# Side-chain replacements in a nanobody against a poppy protein

The target is the pentacotripeptide-repeat region of a PRORP domain-containing protein from Papaver somniferum.

Target sequence: MSKWNCKPNVVSYSAIIDSLCKGGLVDEALVVFSEMHRDLSVVPNVVVYTSLINGLCNSGRLIEVKRLFDDMVSRRISADVKTYNCMIHGHCLHGEQEEARRYLD

Starting nanobody, numbered sequentially along the chain: QVQLVESGGGLVRPGGSLRLSCAASGSLGMIADAGWYRQAPGKQRELVARINLAGSTNYADSVKGRFTISRDNAKNAVYLQMNSLKPEDTAVYYCNAEDLLIPGREYWGQGTQVTVSS

Here is the predicted structure of the unmutated complex.
């Protein structure tokens, strides 16, 4: 593969998405994720999903958190402790205590 | 699963304004591209305005400068501000949205009537 034709790999996508989420640029991160989601040569991993979920939770966009979590599960990507902690924390911060309880073991 | 619901249509005099709203019902919170289309009696449905996830917009020439599309991703809503309305704008206006997570999946509303008449 020539240097001119290198496509972003999952690590590159993950780094960009994480940086955008930490910068509060969640919509921009979602644009990158949609490009990644449509790229047949890469598969999102738990790191990508956790970065997005954390960014969306911190922004109070909890309906999108649920859709993204369900998408992660449908792709057989196992949520880890960090993912569940982000979801619990985000729902508690935004007054959804009943939904936060659903994510406890 | 997802249902789009338009509101804000009605009867208005030429030169008036209306604001159309489109909200997704159910659990869908992730919309990629969205837009408004319209269909006048006896005419084909035509694009009015589209907005992508990044906020880039595209307008039909007949509405440029008069109509503004916007979105509120946190509320899962899309809006069309229609100013300087003309009788030619009379049509049923339809909301369209594409699912971000399911390629090729799109949703249509039932339409809202806009009538511009003296």
């Amino acid at each position: 593969m020539s240097k001119w034709n290198c496509k972003p790999n999952v690590v590159s996508y993950s780094a960009i998405i994480d940086s955008l989420c930490k910068g509060g640029l969640v919509d921009e991160a979602l644009v990158v994720f949609s490009e990644m989601h449509r790229d047949l040569s890469v598969v999102p991993n738990v790191v990508v999903y956790t970065s997005l979920i954390n960014g969306l939770c911190n922004s109070g966009r909890l309906i999108e958190v649920k859709r993204l979590f369900d998408d992660m599960v449908s792709r057989r990507i196992s949520a880890d402790v960090k993912t569940y902690n982000c979801m619990i924390h985000g729902h508690c911060l935004h007054g959804e205590q009943e939904e936060a309880r659903r994510y406890l073991d | 699963q997802v249902q789009l619901v338009e509101s804000g249509g009605g009867l208005v005099r030429p030169g008036g304004s209306l604001r159309l709203s489109c909200a997704a019902s159910g659990s869908l919170g992730m919309i990629a591209d969205a837009g408004w289309y319209r269909q006048a009696p006896g005419k084909q449905r035509e694009l009015v305005a589209r907005i992508n996830l990044a906020g880039s917009t595209n307008y039909a020439d007949s509405v440029k400068g008069r109509f503004t599309i916007s979105r509120d991703n946190a509320k899962n809503a899309v809006y069309l501000q229609m100013n300087s309305l003309k009788p030619e704008d009379t049509a049923v206006y339809y909301c369209n949205a594409e699912d971000l997570l399911i390629p090729g999946r799109e949703y249509w509303g039932q339409g809202t009537q806009v009538t511009v008449s003296s």

The structures were computed rather than measured, so every effect on binding should be read as a prediction.

1. The CDR3 replacements p.Leu101Phe and p.Ile102Glu together were predicted to strengthen binding. Leu101 had rested against target Phe33, Arg67 and Asp71. Phe101 kept these partners, reached target Leu68 and made a backbone hydrogen bond with target Arg75. Position 102 only grazed the target before and after, so the larger ring was the likelier contributor, though it was not isolated. Elsewhere, binder Asp33 gained a salt bridge to target Arg38, and framework residues Asn73 and Ala74 gained backbone hydrogen bonds to target Arg67, which lost its salt bridge with binder Asp99. This variant became the baseline.

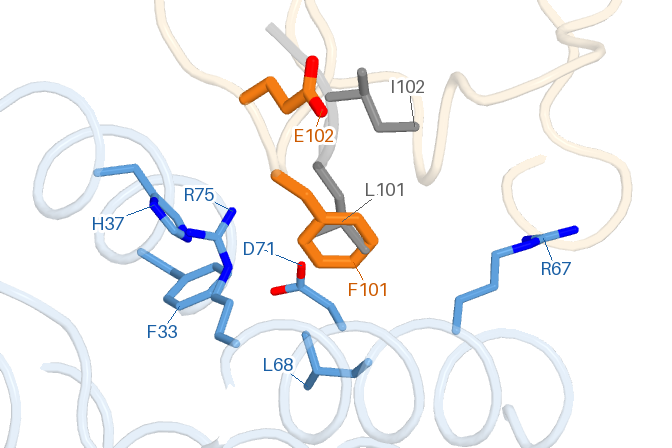
The replacements p.Leu101Phe and p.Ile102Glu, with old side chains in gray, new ones in orange, and target residues including Phe33, Arg67, Leu68 and Arg75 in blue. In every panel, a dashed line is a polar contact in that particular model; the description keeps to bonds found in a majority of the models.

2. With p.Ala54Ser in CDR2 and p.Phe101Asn, the variant scored far below the baseline. Ala54 had lain against target Asp27, and Phe101 against a patch including hydrophobic target Phe33 and Leu68. No reliable binding arrangement emerged. A small polar amide was probably a poor substitute for the ring, although the serine may have contributed.

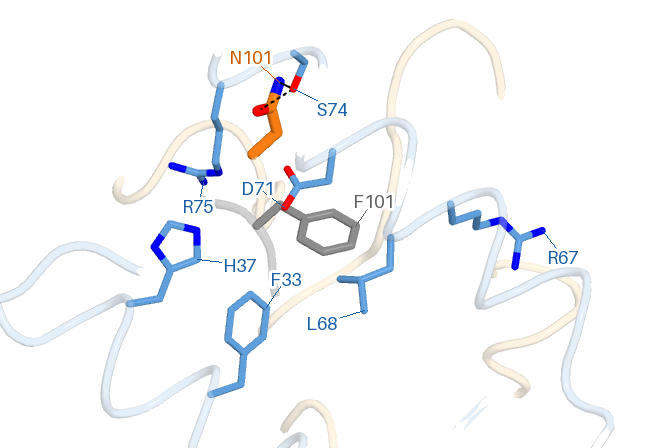
The replacement p.Phe101Asn among target Phe33, Arg67, Leu68 and Asp71.

3. The combination of p.Gly29Asp in CDR1, p.Ala54Arg and p.Glu98Gln in CDR3 was strongly disfavored by the calculation. In the baseline, Gly29 brushed target Arg67, Ala54 touched target Asp27, and Glu98 formed a salt bridge with target Arg38. The variant could not be placed with confidence. Neutralizing Glu98 or crowding position 54 could each have been responsible.

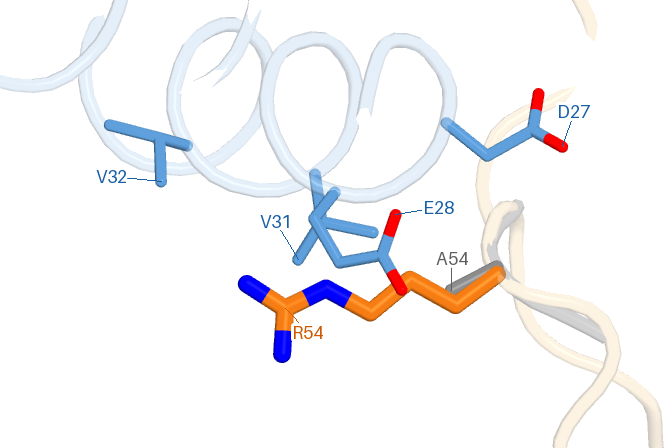
The replacement p.Ala54Arg, overlaid on the baseline pose, beside target Asp27, Glu28 and Val31.

4. The replacements p.Ala32Val and p.Ala34Val in CDR1, with p.Phe101Leu, were predicted to destabilize the complex. Val32 gained packing against target Val31 and Ser34, while binder position 34 remained without a steady partner. Leu101 lost the ring's contacts with target Phe33 and Leu68, and the framework hydrogen bonds to target Arg67 disappeared. These losses apparently outweighed both the new packing and a restored salt bridge from binder Asp99.

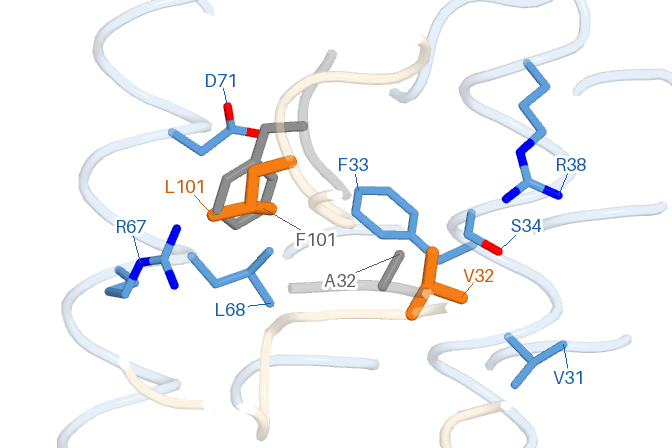
The replacements p.Phe101Leu and p.Ala32Val with target Val31, Phe33, Ser34 and Leu68.

5. A variant carrying p.Gly29Gln and, in CDR3, p.Pro103Thr scored about level with the baseline. Gln29 turned a glancing contact with target Arg67 into a backbone hydrogen bond. Thr103 retained proline's packing against target His37 and Arg38 and hydrogen-bonded to the His37 backbone. The new bonds may only have repaid the cost of taking polar groups out of water. Neither replacement was kept.

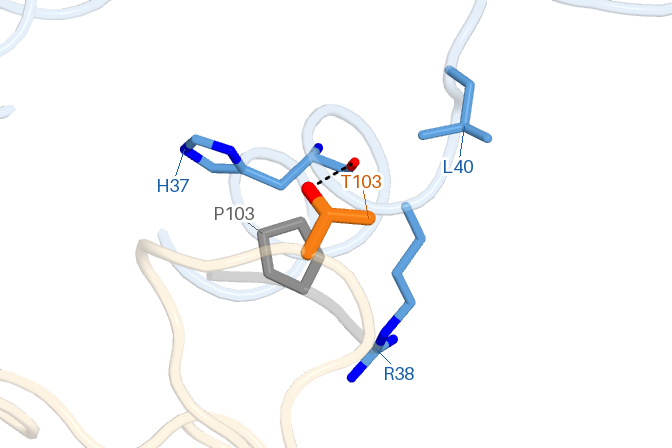
The replacement p.Pro103Thr next to target His37, Arg38 and Leu40.

6. Together, p.Asp33Glu in CDR1, p.Phe101Val and p.Pro103Leu were predicted to weaken binding greatly. The original residues had supplied a salt bridge to target Arg38, aromatic packing against target Phe33, and contact with target His37 and Arg38. With all of these sites altered and no dependable model of the complex, the loss could not be assigned to one replacement.

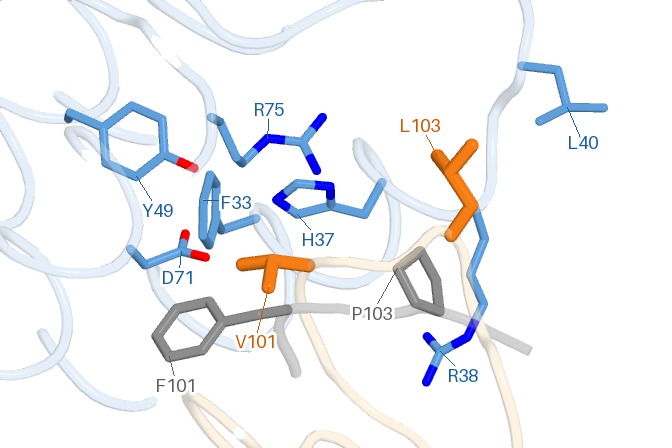
The replacements p.Phe101Val and p.Pro103Leu with target Phe33, His37, Arg38 and Asp71.

7. Pairing p.Ala54His with p.Pro103Ser gave a variant that scored far below the baseline. Its position on the target was unresolved, even though Phe101 was intact. Histidine may have been too bulky where alanine met target Asp27, or serine too small to cover target His37 and Arg38 as proline and threonine had.

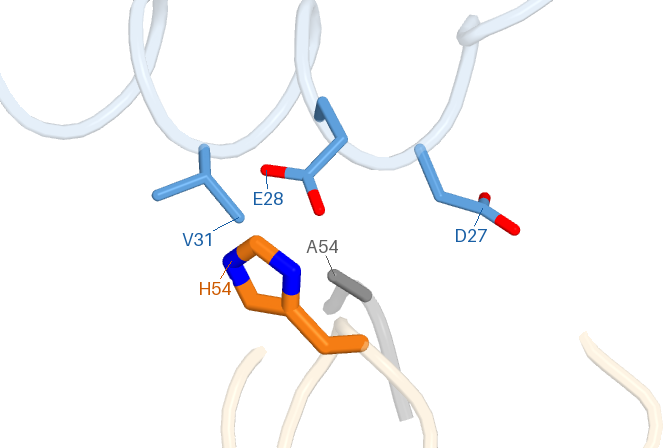
The replacement p.Ala54His near target Asp27, Glu28 and Val31.

8. The calculation disfavored p.Asp33Glu combined with p.Phe101Leu. Glu33 kept the negative charge but lost the salt bridge to target Arg38, suggesting that side-chain length mattered to that pairing. Leu101 held on to target Asp71 and Arg75 but gave up target Phe33, Arg67 and Leu68. As in variant 4, leucine covered less of this patch than phenylalanine.

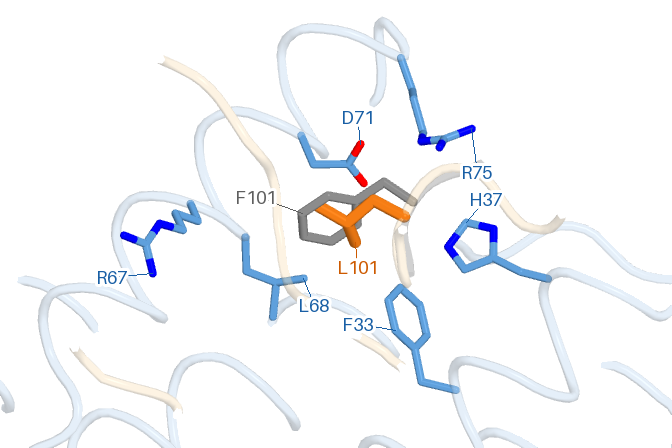
The replacement p.Phe101Leu with target Phe33, Arg67, Leu68, Asp71 and Arg75.

9. The set of p.Ala54Val, p.Leu100Gln and p.Glu102Leu was predicted to destabilize the complex severely. Leu100 in CDR3 had packed against target Phe33 and Ser34, Ala54 had touched target Asp27, and Glu102 had hardly reached target Arg75. No trustworthy pose was found. Polarity at position 100 or branching at position 54 seemed likelier causes than the peripheral change at 102.

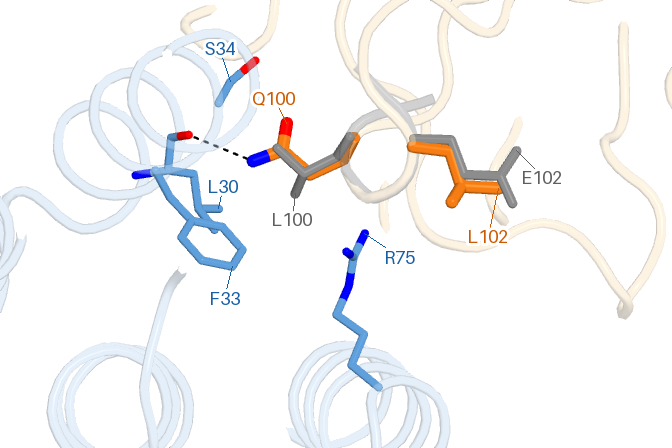
The replacements p.Leu100Gln and p.Glu102Leu with target Leu30, Phe33, Ser34 and Arg75.

10. On its own, p.Leu53Ile in CDR2 left predicted binding essentially unchanged. Both isomers lay against target Leu30 and Val31, so this hydrophobic surface appeared indifferent to where the side chain branched. The baseline retained leucine.

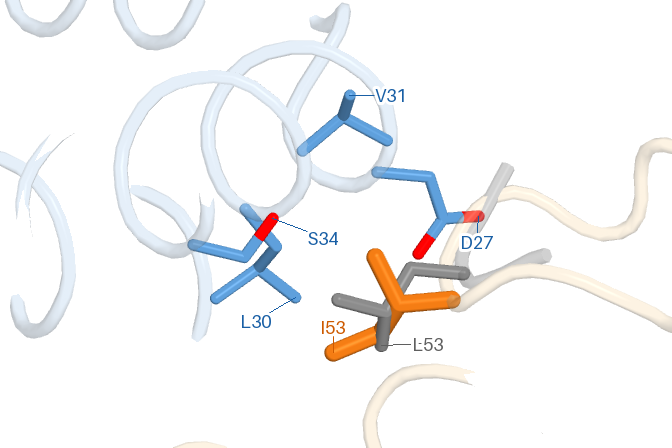
The replacement p.Leu53Ile beside target Asp27, Leu30 and Val31.

11. The single replacement p.Phe101Lys was heavily disfavored by the calculation. The nanobody no longer had a well-defined placement, and here position 101 alone was responsible. Although target Asp71 offered an opposite charge, a flexible, charged chain presumably could not reproduce the ring's packing against target Phe33 and Leu68, and target Arg67 and Arg75 may have repelled it.

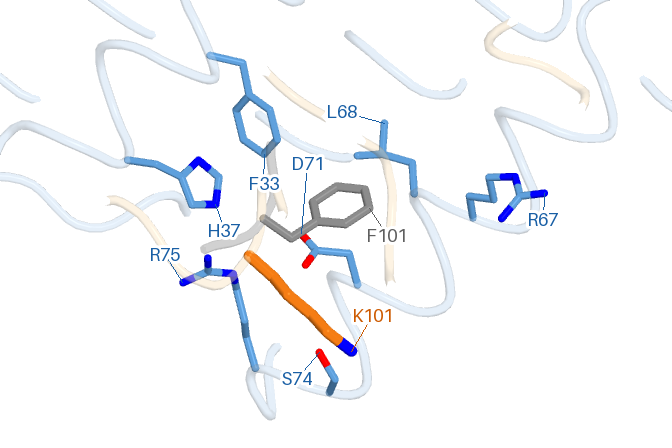
The replacement p.Phe101Lys among target Phe33, Arg67, Leu68, Asp71 and Arg75.

12. With p.Ala32Leu, p.Ala34Thr and p.Leu53Arg, the variant scored above the baseline. Leu32 reached target Val31 and Ser34, which alanine had not, while Thr34 made no lasting contact. Arg53 kept leucine's packing against target Leu30, lost target Val31, and formed salt bridges with target Asp27 and Glu64. Arginine's long stem and charged tip plausibly suited this hydrophobic surface with acidic edges. The gains seemed to outweigh the nearby positive charge of target Arg61 and the loss of binder Asp33's salt bridge, though individual contributions were not separated. All three replacements entered the baseline.

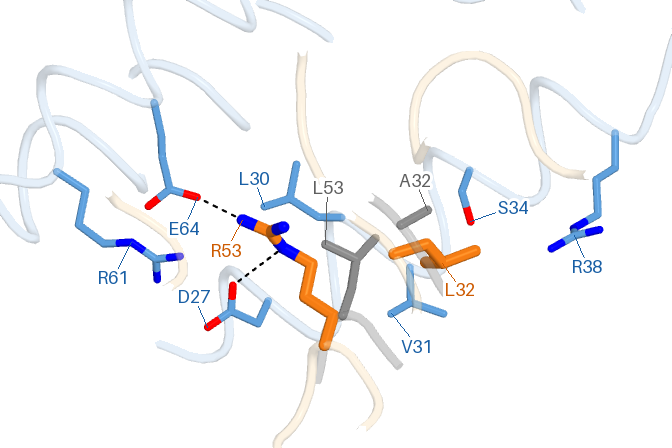
The replacements p.Leu53Arg and p.Ala32Leu with target Asp27, Leu30, Val31, Ser34, Arg61 and Glu64.

13. The CDR2 replacement p.Asn52Gln was predicted to stabilize the complex. Neither amide touched the target consistently, so direct contacts did not explain the result. The neighboring binder residue Arg53 gained packing against target Val31, which may have reflected a small adjustment of the loop. Gln52 was carried forward.

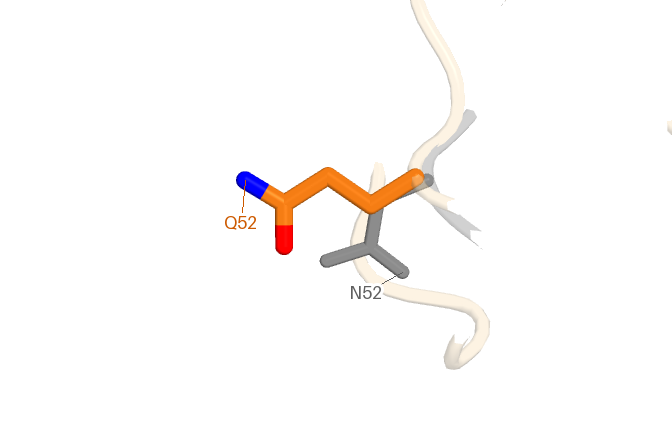
The replacement p.Asn52Gln, with no target residue near enough to be drawn.

14. Combining p.Leu28Phe in CDR1 with p.Leu32Phe and p.Phe101Leu was predicted to weaken binding sharply. Leu28 had only skimmed target Arg67, whereas Leu32 had fitted against target Val31 and Several34. No convincing complex was obtained. Because earlier Leu101 designs still had defined poses, the added bulk in CDR1 may have compounded the loss of the CDR3 ring.

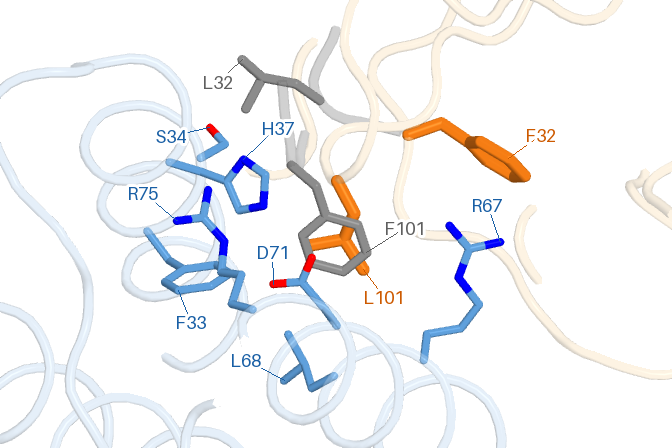
The replacements p.Phe101Leu and p.Leu32Phe with target Phe33, Ser34, Arg67 and Leu68.

15. The variant bearing only p.Leu100Ile scored below the baseline. Isoleucine touched target Leu30 and Phe33, just as leucine did in this baseline. However, target Arg67 lost its packing with binder Phe101 and its backbone hydrogen bonds with binder Asn73 and Ala74, while gaining contact with binder Asn76. Branching nearer the backbone may have shifted how the nanobody sat, a cost that the same exchange at position 53 had not shown.

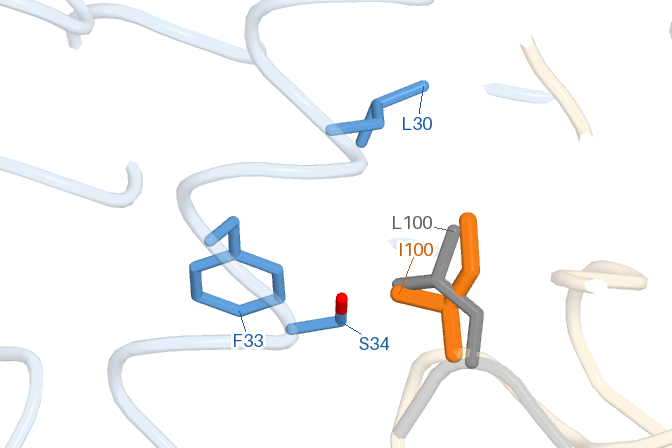
The replacement p.Leu100Ile against target Leu30, Phe33 and Ser34.

16. The calculation strongly disfavored the combination of p.Arg53Ser, p.Glu102Asp and p.Pro103Ser. Arg53 had bridged target Asp27 and Glu64, Pro103 had rested on target Ser34, His37 and Arg38, and Glu102 had been marginal. The new contacts could not be determined, but the short serines probably gave up both charge pairing and packing.

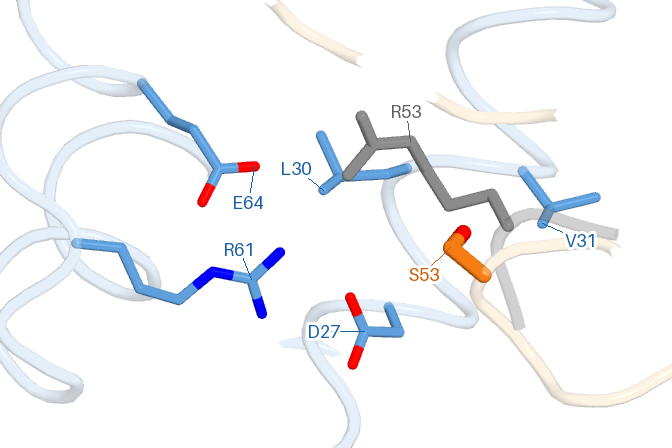
The replacement p.Arg53Ser with target Asp27, Leu30, Val31 and Glu64.

17. By itself, p.Leu100Pro was predicted to destabilize the complex greatly. No credible binding mode remained. Proline lacks leucine's reach and restricts the backbone, so it may have both abandoned target Leu30 and Phe33 and distorted the loop presenting binder Phe101.

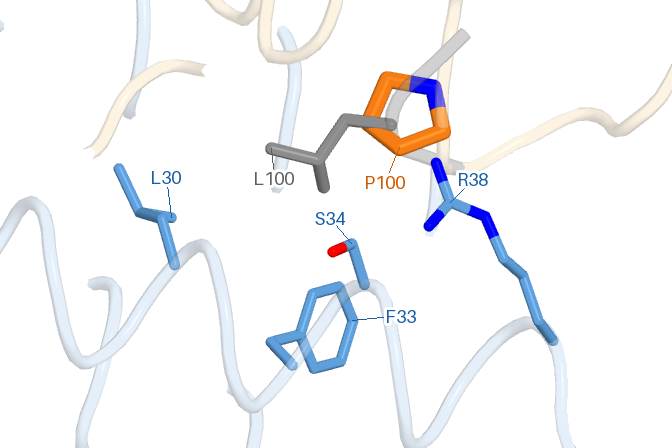
The replacement p.Leu100Pro near target Leu30, Phe33, Ser34 and Arg38.

18. The replacement p.Leu28Ile was neither favored nor disfavored by the calculation. Leucine's faint contact with target Arg67 disappeared with isoleucine, suggesting that it had contributed little. The baseline stayed as it was.

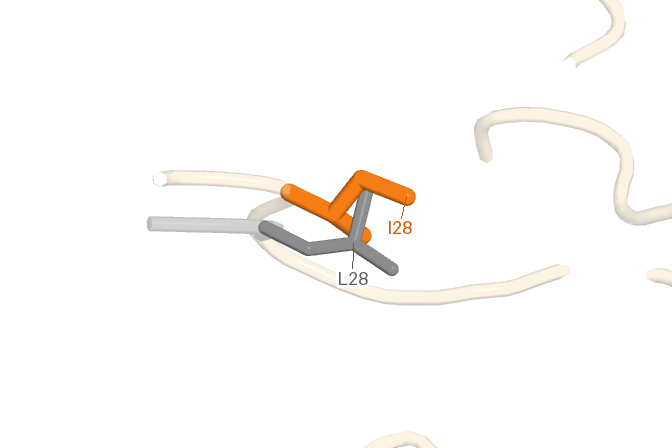
The replacement p.Leu28Ile, with no target residue close enough to appear.

The best design was variant 13, which scored far above the starting nanobody and had a confidently predicted interface. It carried p.Ala32Leu, p.Ala34Thr, p.Asn52Gln, p.Leu53Arg, p.Leu101Phe and p.Ile102Glu.

Final sequence: QVQLVESGGGLVRPGGSLRLSCAASGSLGMILDTGWYRQAPGKQRELVARIQRAGSTNYADSVKGRFTISRDNAKNAVYLQMNSLKPEDTAVYYCNAEDLFEPGREYWGQGTQVTVSS

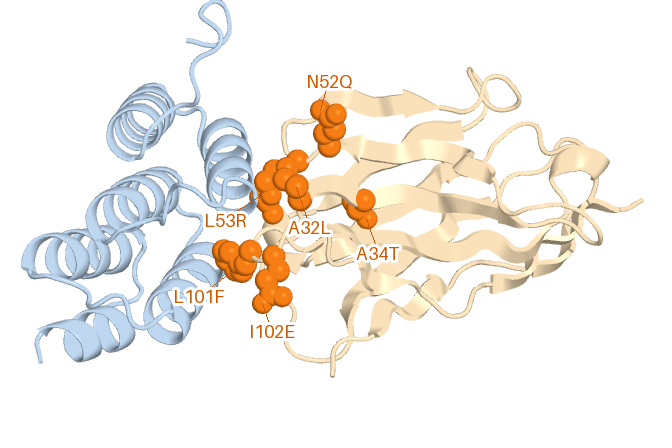
The whole final complex, with the target in pale blue, the nanobody in pale orange, and side chains that differ from the start as orange spheres.

Against this target, the predictions favored a hydrophobic center in CDR3: phenylalanine at binder position 101 against target Phe33, Arg67, Leu68 and Asp71, and leucine at 100 against target Leu30 and Phe33. Beside it, they favored the jointly introduced leucine at 32, covering target Val31 and Ser34, and arginine at 53, pairing with target Asp27 and Glu64. Glutamine at 52 helped, apparently indirectly. The preferred design also retained binder Met30 against target Leu30, Glu64 and Arg67, an acidic residue at 98 facing target Arg38, proline at 103 against target His37, and backbone hydrogen bonds between framework positions 73 and 74 and target Arg67.

The clearest replacements to avoid, each predicted to weaken binding on its own, were lysine at 101 and proline or isoleucine at 100. Smaller residues at 101, anything larger than alanine at 54, and serine at 103 were also disfavored, though only in combinations, which left their individual effects uncertain.